# Mutating a nanobody against phosphocarrier protein NPr

The target is phosphocarrier protein NPr from Alphaproteobacteria.

Target sequence: MPTRRFEIVNEKGLHARASARFVETVELFDARARVARDGLVAEGDSLMGLLMLTASRGTTIEVEASGAEAEAMLDALGELIATRFGEEM

Starting nanobody, numbered sequentially: ELQLVESGGGLVQAGGSLTVSCAASGFTLRDYIMHWSRQAPGKERELVATITRRGKIDYADTVKGRFTISRDNAKNTLYLQMNSLKPEDTAMYYCARSQPGSPSDYYWGQGTQVTVSG

The two are predicted to dock like this:
Amino acid sequence: MPTRRFEIVNEKGLHARASARFVETVELFDARARVARDGLVAEGDSLMGLLMLTASRGTTIEVEASGAEAEAMLDALGELIATRFGEEM
Amino acid sequence: ELQLVESGGGLVQAGGSLTVSCAASGFTLRDYIMHWSRQAPGKERELVATITRRGKIDYADTVKGRFTISRDNAKNTLYLQMNSLKPEDTAMYYCARSQPGSPSDYYWGQGTQVTVSG
Repeated sequence: MPTRRFEIVNEKGLHARASARFVETVELFDARARVARDGLVAEGDSLMGLLMLTASRGTTIEVEASGAEAEAMLDALGELIATRFGEEM
Repeated sequence: ELQLVESGGGLVQAGGSLTVSCAASGFTLRDYIMHWSRQAPGKERELVATITRRGKIDYADTVKGRFTISRDNAKNTLYLQMNSLKPEDTAMYYCARSQPGSPSDYYWGQGTQVTVSG
């Protein structure tokens, strides 16, 4: 199962709008994501779970993916995070 | 023109049930992550229940087992069925849609008041 680490770079971190964008991205793929930060774990399609991770700017999340499109999903999530979830800051 | 209109709130006795509705217009409800939030007097707004585009549902621990979120895509309407109501559930209940590409986190309706007595 592929796993990647992503640094949160947008000013607000994994707040409500960013978490919603994350969920929307995960749901585009035939894949599942398990997201972890400092021992906290959430499903990548769980808005409430992602919010509970409290991943602020500068923190690293680990995403373990499974399913037929796992690598494509991870690529898309990496791009989403690197472009700050579409936020200017 | 985007609108979220909540309705169905009211006064109910503890232990009772109530269903609140959110009629959406100007967009297709199924294309967005939708949720119910509530705000009690003197408290911050809290997330109560969510439903994703693919139908993944999550509930706050405080309402799990008692509340049910659902949607009727033909009527473009979101529902929250509330059972075993407690005085602590007294709040203004808001329907919300994720708002991608905007600095605002959510698009909110006007809210509907639920008051639980006893």

All structures and binding effects described here are computed predictions, and none has been measured.

## Design 1

The starting nanobody receives two CDR3 mutations, S to F at position 98 and S to D at position 104. Computed binding goes up, making this design the parent, the sequence on which further mutations build. S98 only grazes target A20 and E24, whereas F98 packs against target A20 and L47. D104 makes no lasting contact. Burying a ring on nonpolar helix surface plausibly helps, although the two mutations are not tested separately.

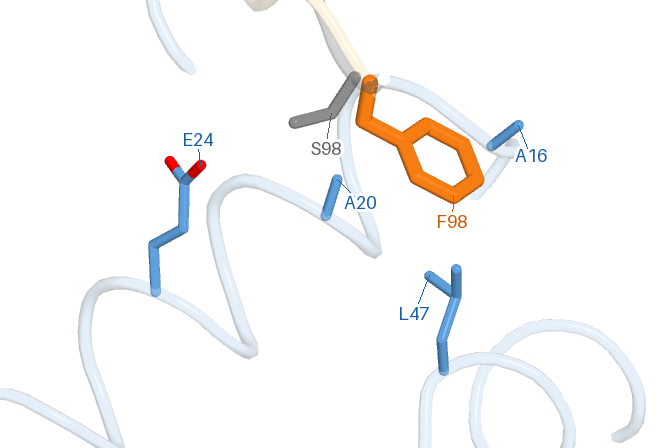
S to F at position 98 beside target A16, A20, E24 and L47, with the old side chain gray, the new one orange and target residues blue. Dashes in these pictures mark polar contacts in a single prediction; the text counts only contacts that most of the models share.

## Design 2

The mutations are I to L at position 33, S to G at position 102 and Y to M at position 106. The design scores above the parent and replaces it. L33 still rests on target A20 and V23 but leaves E24, the G102 backbone hydrogen-bonds to target R17, and M106 has no steady partner. A better nonpolar fit or a more flexible loop could account for the gain.

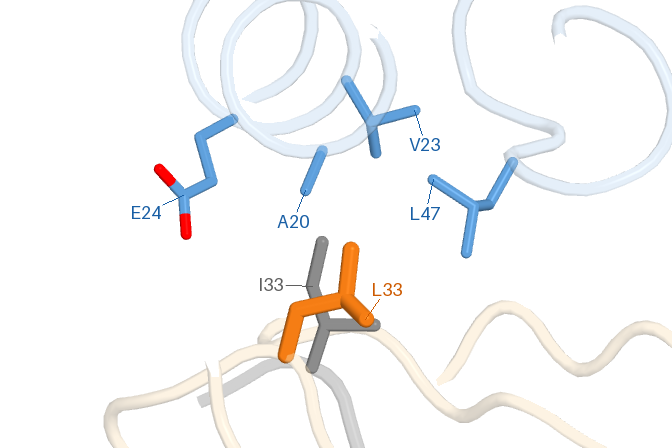
I to L at position 33, with target A20, V23, E24 and L47.

## Design 3

Combining R to S at position 30, K to R at position 56 and D to G at position 105 leaves computed binding about level, so the parent stays. R56 keeps lysine's salt bridge to target D45 and also reaches S46. Lost hydrogen bonds, from D58 to the target L47 backbone and from G102 to target R17, may offset that gain.

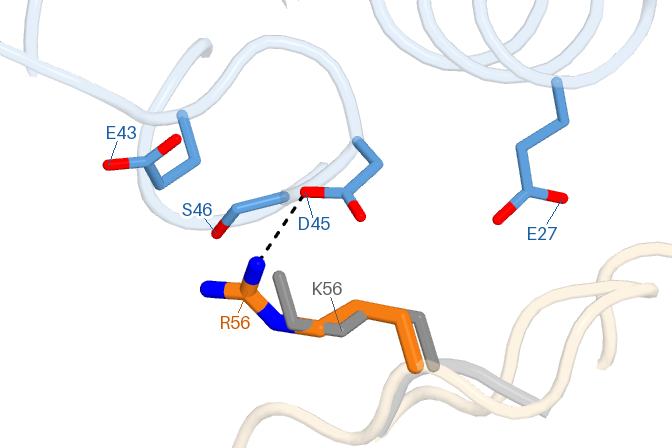
K to R at position 56, with target E27, E43, D45 and S46.

## Design 4

With L to T at position 33 and T to A at position 50, the design comes out behind in the prediction. T33 trades leucine's packing on target A20 and V23 for a hydrogen bond to E24, while A50 still touches target L47. The polar bond seems a poor substitute for nonpolar cover.

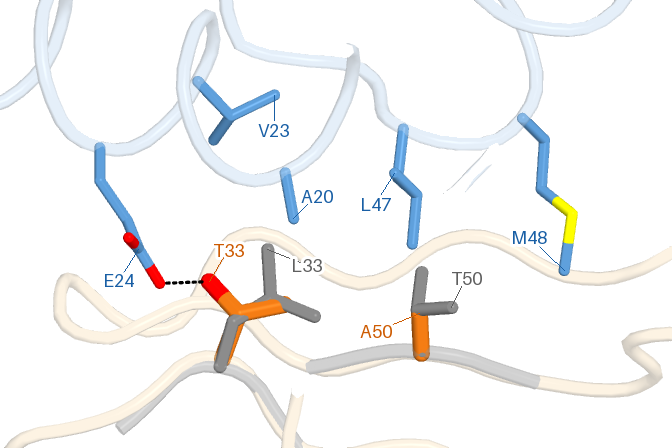
L to T at position 33 and T to A at position 50, with target A20, V23, E24, L47 and M48.

## Design 5

This design carries L to K at position 33, R to I at position 53 and K to Q at position 56. It is strongly disfavored by the calculation, which finds no reliable binding arrangement. Judging from the parent, K33 would put a charge against nonpolar target A20 and V23, and Q56 would forfeit the salt bridge to target D45.

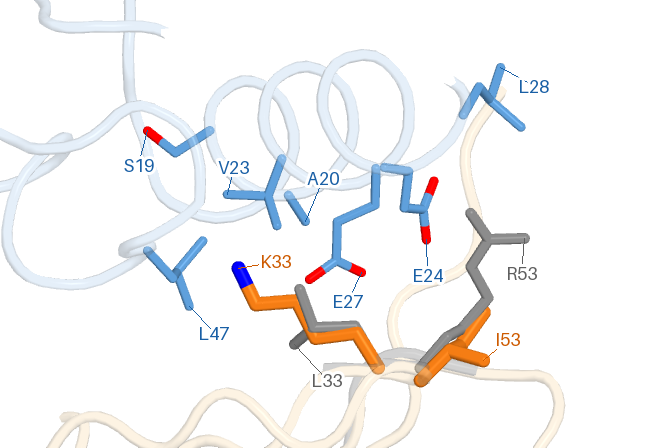
L to K at position 33 and R to I at position 53, overlaid on the parent's pose near target A20, V23, E24, E27 and L28.

## Design 6

K to R at position 56 and D to G at position 105 return, now with M to F at position 106. The design is predicted to bind more tightly and becomes the parent. R56 keeps the salt bridge to target D45 and spreads onto E43 and S46. F106 brushes target A16, A20 and L47. Elsewhere, binder L47 meets target L47, T50 meets target M48 and F98 meets target R21. Comparison with Design 3 points to F106, perhaps through its neighbors' packing, although that design also differs at position 30.

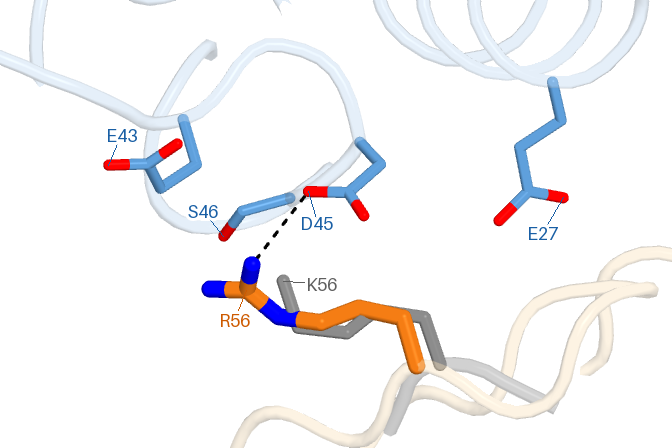
K to R at position 56, with target E27, E43, D45 and S46.

## Design 7

Next come D to N at position 58, F to M at position 98 and F to L at position 106. Computed binding drops sharply, and the nanobody cannot be placed with confidence. In the parent, D58 hydrogen-bonds to target S46 and F98 covers target A20, R21 and E24, so the mutations may disturb two anchors at once.

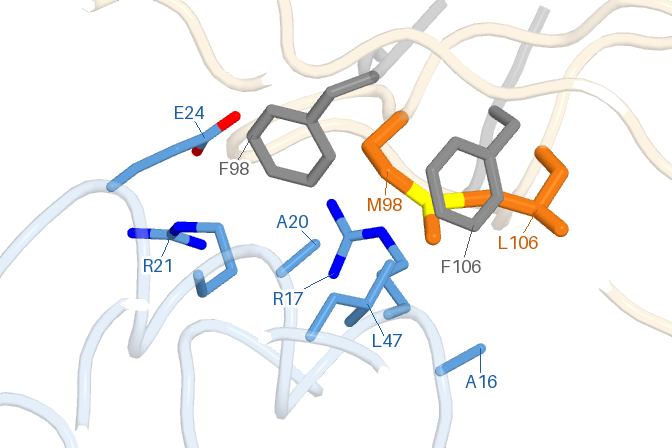
F to M at position 98 and F to L at position 106, with target A16, A20, R21, E24 and L47.

## Design 8

With R to K at position 56, Y to L at position 59 and D to R at position 104, the design scores far below the parent. K56 retains target D45 but loses E43 and S46, and P100 lets go of target R17 and R21. Since D104 sits near target R17, arginine here may repel it and displace CDR3.

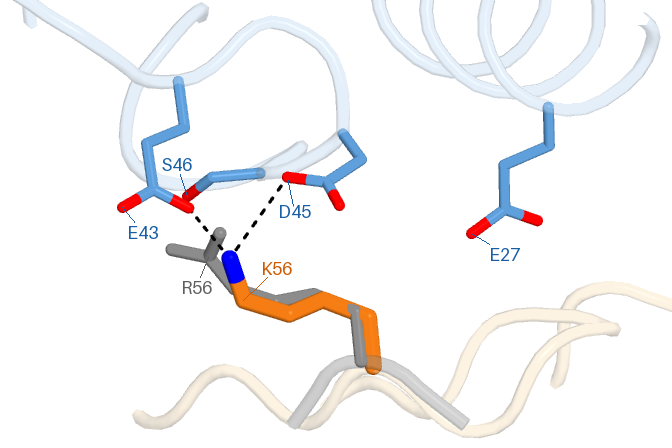
R to K at position 56, with target E27, E43, D45 and S46.

## Design 9

CDR2 takes R to Y at position 53, R to Y at position 54 and R to K at position 56. Predicted binding is much weaker. The tyrosines lose the hydrogen bonds from R53 to target E27 and from R54 to target E27 and F29. K56 forms salt bridges with target E43 and D45, so the tyrosines are the likelier cause.

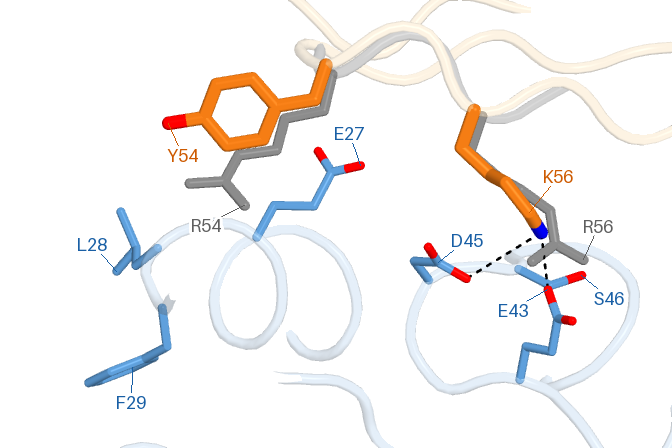
R to K at position 56 and R to Y at position 54, with target E27, F29, E43 and D45.

## Design 10

The mutations R to K at position 53, R to A at position 56 and D to E at position 104 score about even with the parent, which is kept. A56 touches target D45 without a salt bridge, while the backbones of K53 and E104 hydrogen-bond to target E27 and R17, respectively. In this combination, the salt bridge appears dispensable.

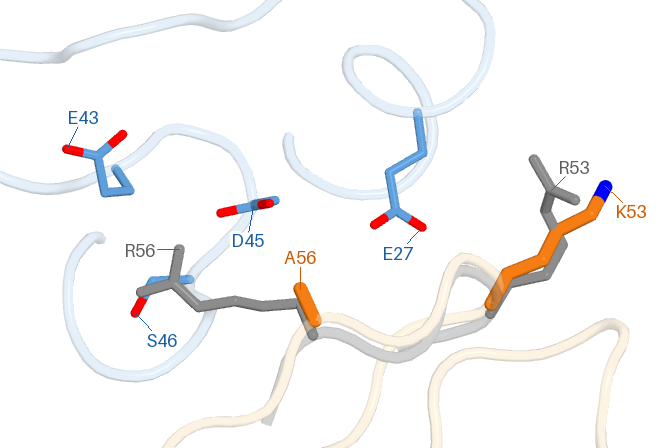
R to A at position 56 and R to K at position 53, with target E27, E43, D45 and S46.

## Design 11

L to I at position 33, M to S at position 34 and F to Y at position 98 leave the prediction essentially unchanged and are not carried forward. I33 covers target A20 and V23, and Y98 preserves the ring's contacts while adding target R17. Similar side chains seem acceptable at both sites, even though binder L47, T50 and R53 lose contacts.

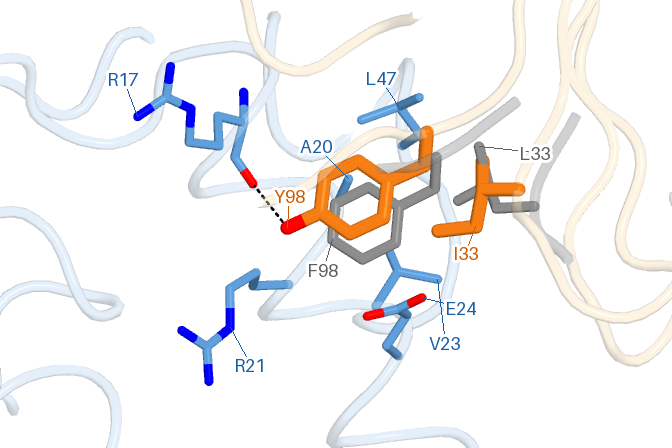
F to Y at position 98 and L to I at position 33, with target R17, A20, R21, V23 and E24.

## Design 12

This design combines R to Y at position 54, F to L at position 98 and P to A at position 100. It comes out far behind in the prediction. Y54 loses arginine's bonds to the backbone of target E27 and F29, L98 no longer reaches target R21, and A100 gives up target R17 and R21. Any of these losses could contribute.

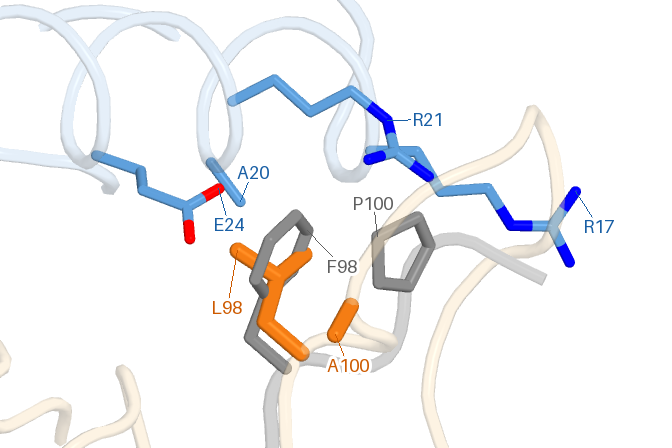
F to L at position 98 and P to A at position 100, with target R17, A20, R21 and E24.

## Design 13

After R to P at position 56 and F to N at position 98, computed binding goes down steeply. N98 hydrogen-bonds to target E24 but leaves A20 and R21, and binder P100 also disengages. P56 loses the salt bridge to target D45. Design 10 tolerates that loss, so the missing ring or strain from proline is the more probable cause.

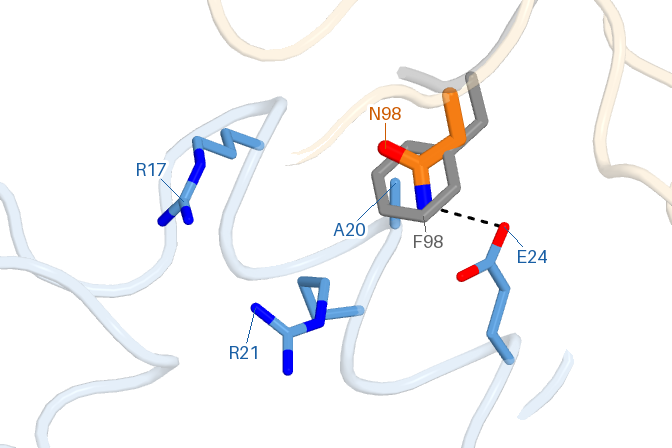
F to N at position 98, with target R17, A20, R21 and E24.

## Design 14

Here the mutations are R to S at position 30, F to Y at position 98 and D to S at position 104. The design is predicted to bind more weakly. Y98 keeps phenylalanine's partners, but P100 loses target R17 and R21. Because S30 and Y98 each appear in a neutral design, suspicion falls on removing the negative charge near target R17.

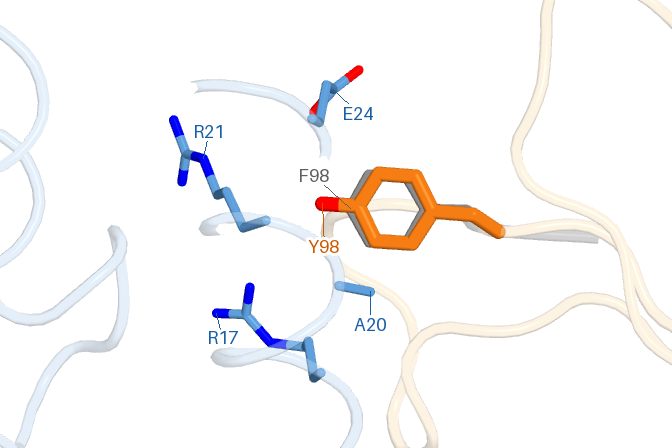
F to Y at position 98, with target R17, A20, R21 and E24.

## Design 15

D to F at position 58, F to H at position 98 and D to W at position 104 are together heavily disfavored by the calculation. No dependable complex emerges to explain why. F58 cannot reproduce aspartate's hydrogen bond to target S46, and the more polar H98 may suit target A20 poorly.

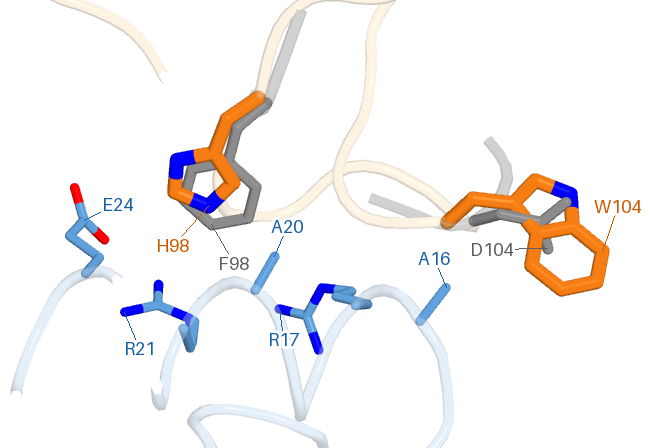
F to H at position 98 and D to W at position 104, overlaid on the parent's pose near target A16, R17, A20, R21 and E24.

## Design 16

With D to N at position 31, G to D at position 101 and G to S at position 102, the design comes out ahead in the prediction and becomes the parent. N31 and D101 have no stable target partners, S102 only skims target R17, and P100 loses its packing on target R21. These contacts do not explain the gain.

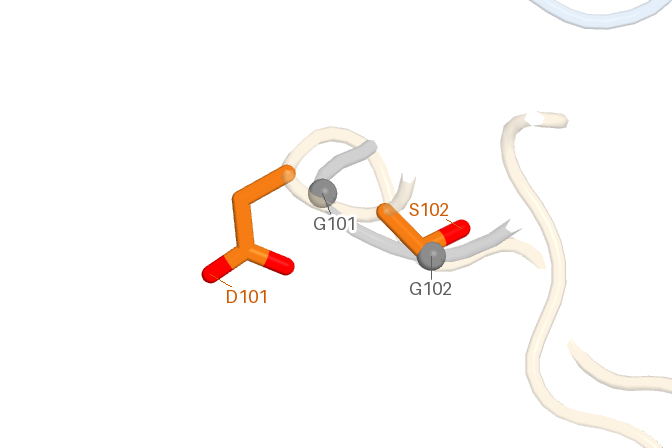
G to S at position 102 and G to D at position 101, with no target residue close enough to draw.

## Design 17

CDR2 receives T to L at position 52, R to M at position 53 and R to H at position 56. The result scores far below the parent. L52 loses threonine's hydrogen bond to target E27, and H56 swaps the salt bridge to target D45 for a bond to its backbone. Binder L33 and T50 also lose packing, suggesting that the bulkier leucine may unseat its neighbors.

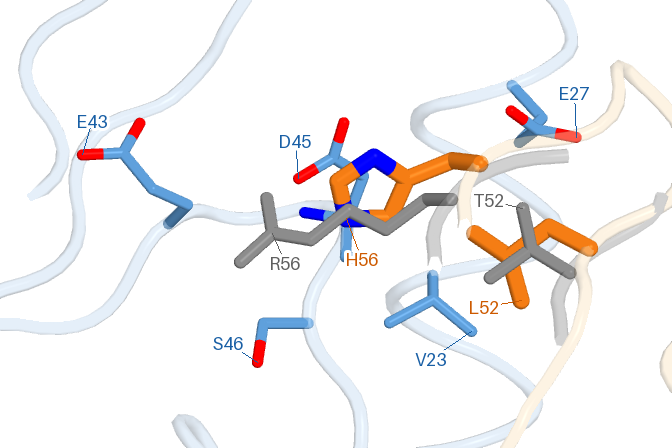
T to L at position 52 and R to H at position 56, with target V23, E27, E43, D45 and S46.

## Design 18

R to L at position 53, R to S at position 54 and G to E at position 105 send computed binding far down. S54 still bonds to target E27, but both arginines' bonds to the target backbone disappear, as does the P100 bond to target R17. Removing positive charge beside acidic target E27 probably adds to the cost.

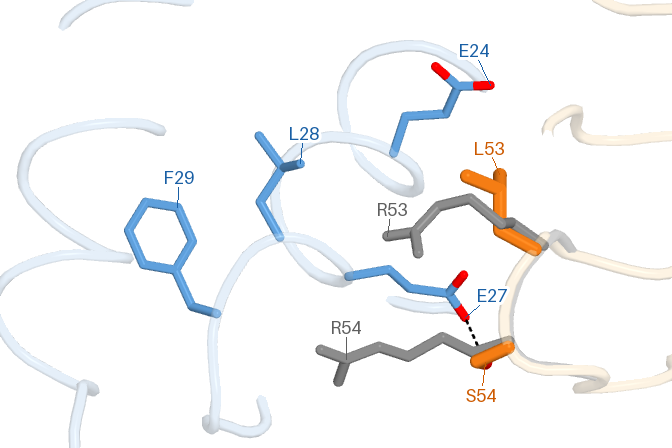
R to S at position 54 and R to L at position 53, with target E24, E27, L28 and F29.

## Design 19

The mutations are T to K at position 52, R to K at position 53 and F to H at position 98. The design is predicted to bind much more weakly, with no trustworthy pose. K53 is tolerated in Design 10, so the likelier causes are a long lysine crowding target V23 at position 52 and the more polar ring at position 98.

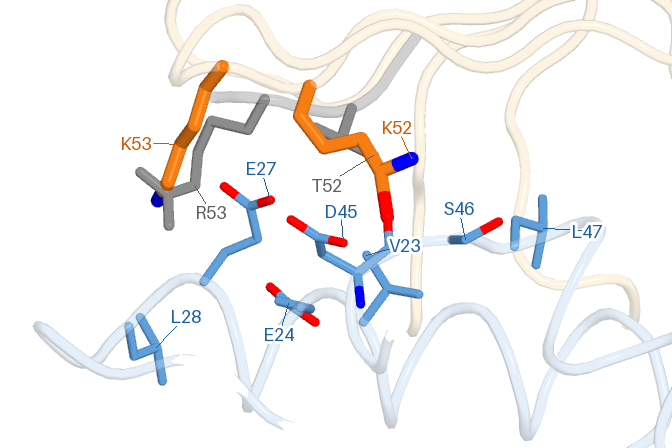
T to K at position 52 and R to K at position 53, with target V23, E24, E27, L28 and D45.

## What the target wants from a binder

Design 16 is the best overall and scores far above the start in the prediction. It accumulates the mutations of Designs 1, 2, 6 and 16.

Final sequence: ELQLVESGGGLVQAGGSLTVSCAASGFTLRNYLMHWSRQAPGKERELVATITRRGRIDYADTVKGRFTISRDNAKNTLYLQMNSLKPEDTAMYYCARFQPDSPDGFYWGQGTQVTVSG

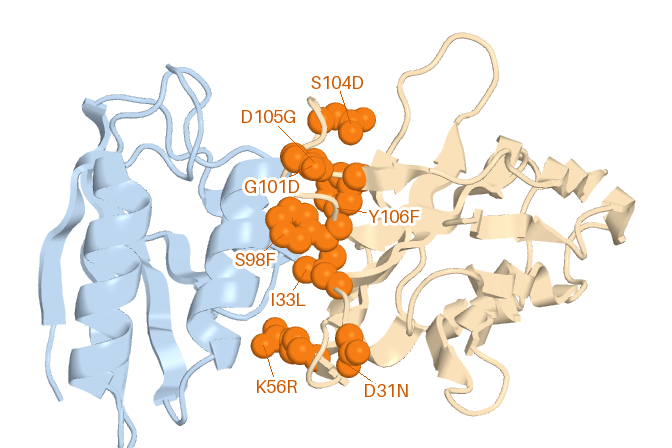
The final complex, with the target pale blue, the binder pale orange and side chains that differ from the start as orange spheres.

The predictions favor nonpolar cover for the target's helices. Leucine or isoleucine at binder position 33 suits target A20 and V23, and phenylalanine or possibly tyrosine at 98 spans target A20, R21 and E24. Binder L47 and T50 cover target M48, and F106 rests on target A16.

Around that patch, they favor specific polar contacts: a small threonine at 52 bonding to target E27, a basic residue at 53, arginine at 54 reaching the backbone of target E27 and F29, and aspartate at 58 bonding to target S46. Near target R17, they favor keeping P100 and an acidic residue at 104. Arginine at 56 pairs with target D45, though it appears replaceable.

The calculation disfavors designs that put polar residues at 33, nonaromatic residues or histidine at 98, or bulky ones at 52, as well as those that replace R54 or D58. Because every design changes several positions, each of these preferences remains an inference.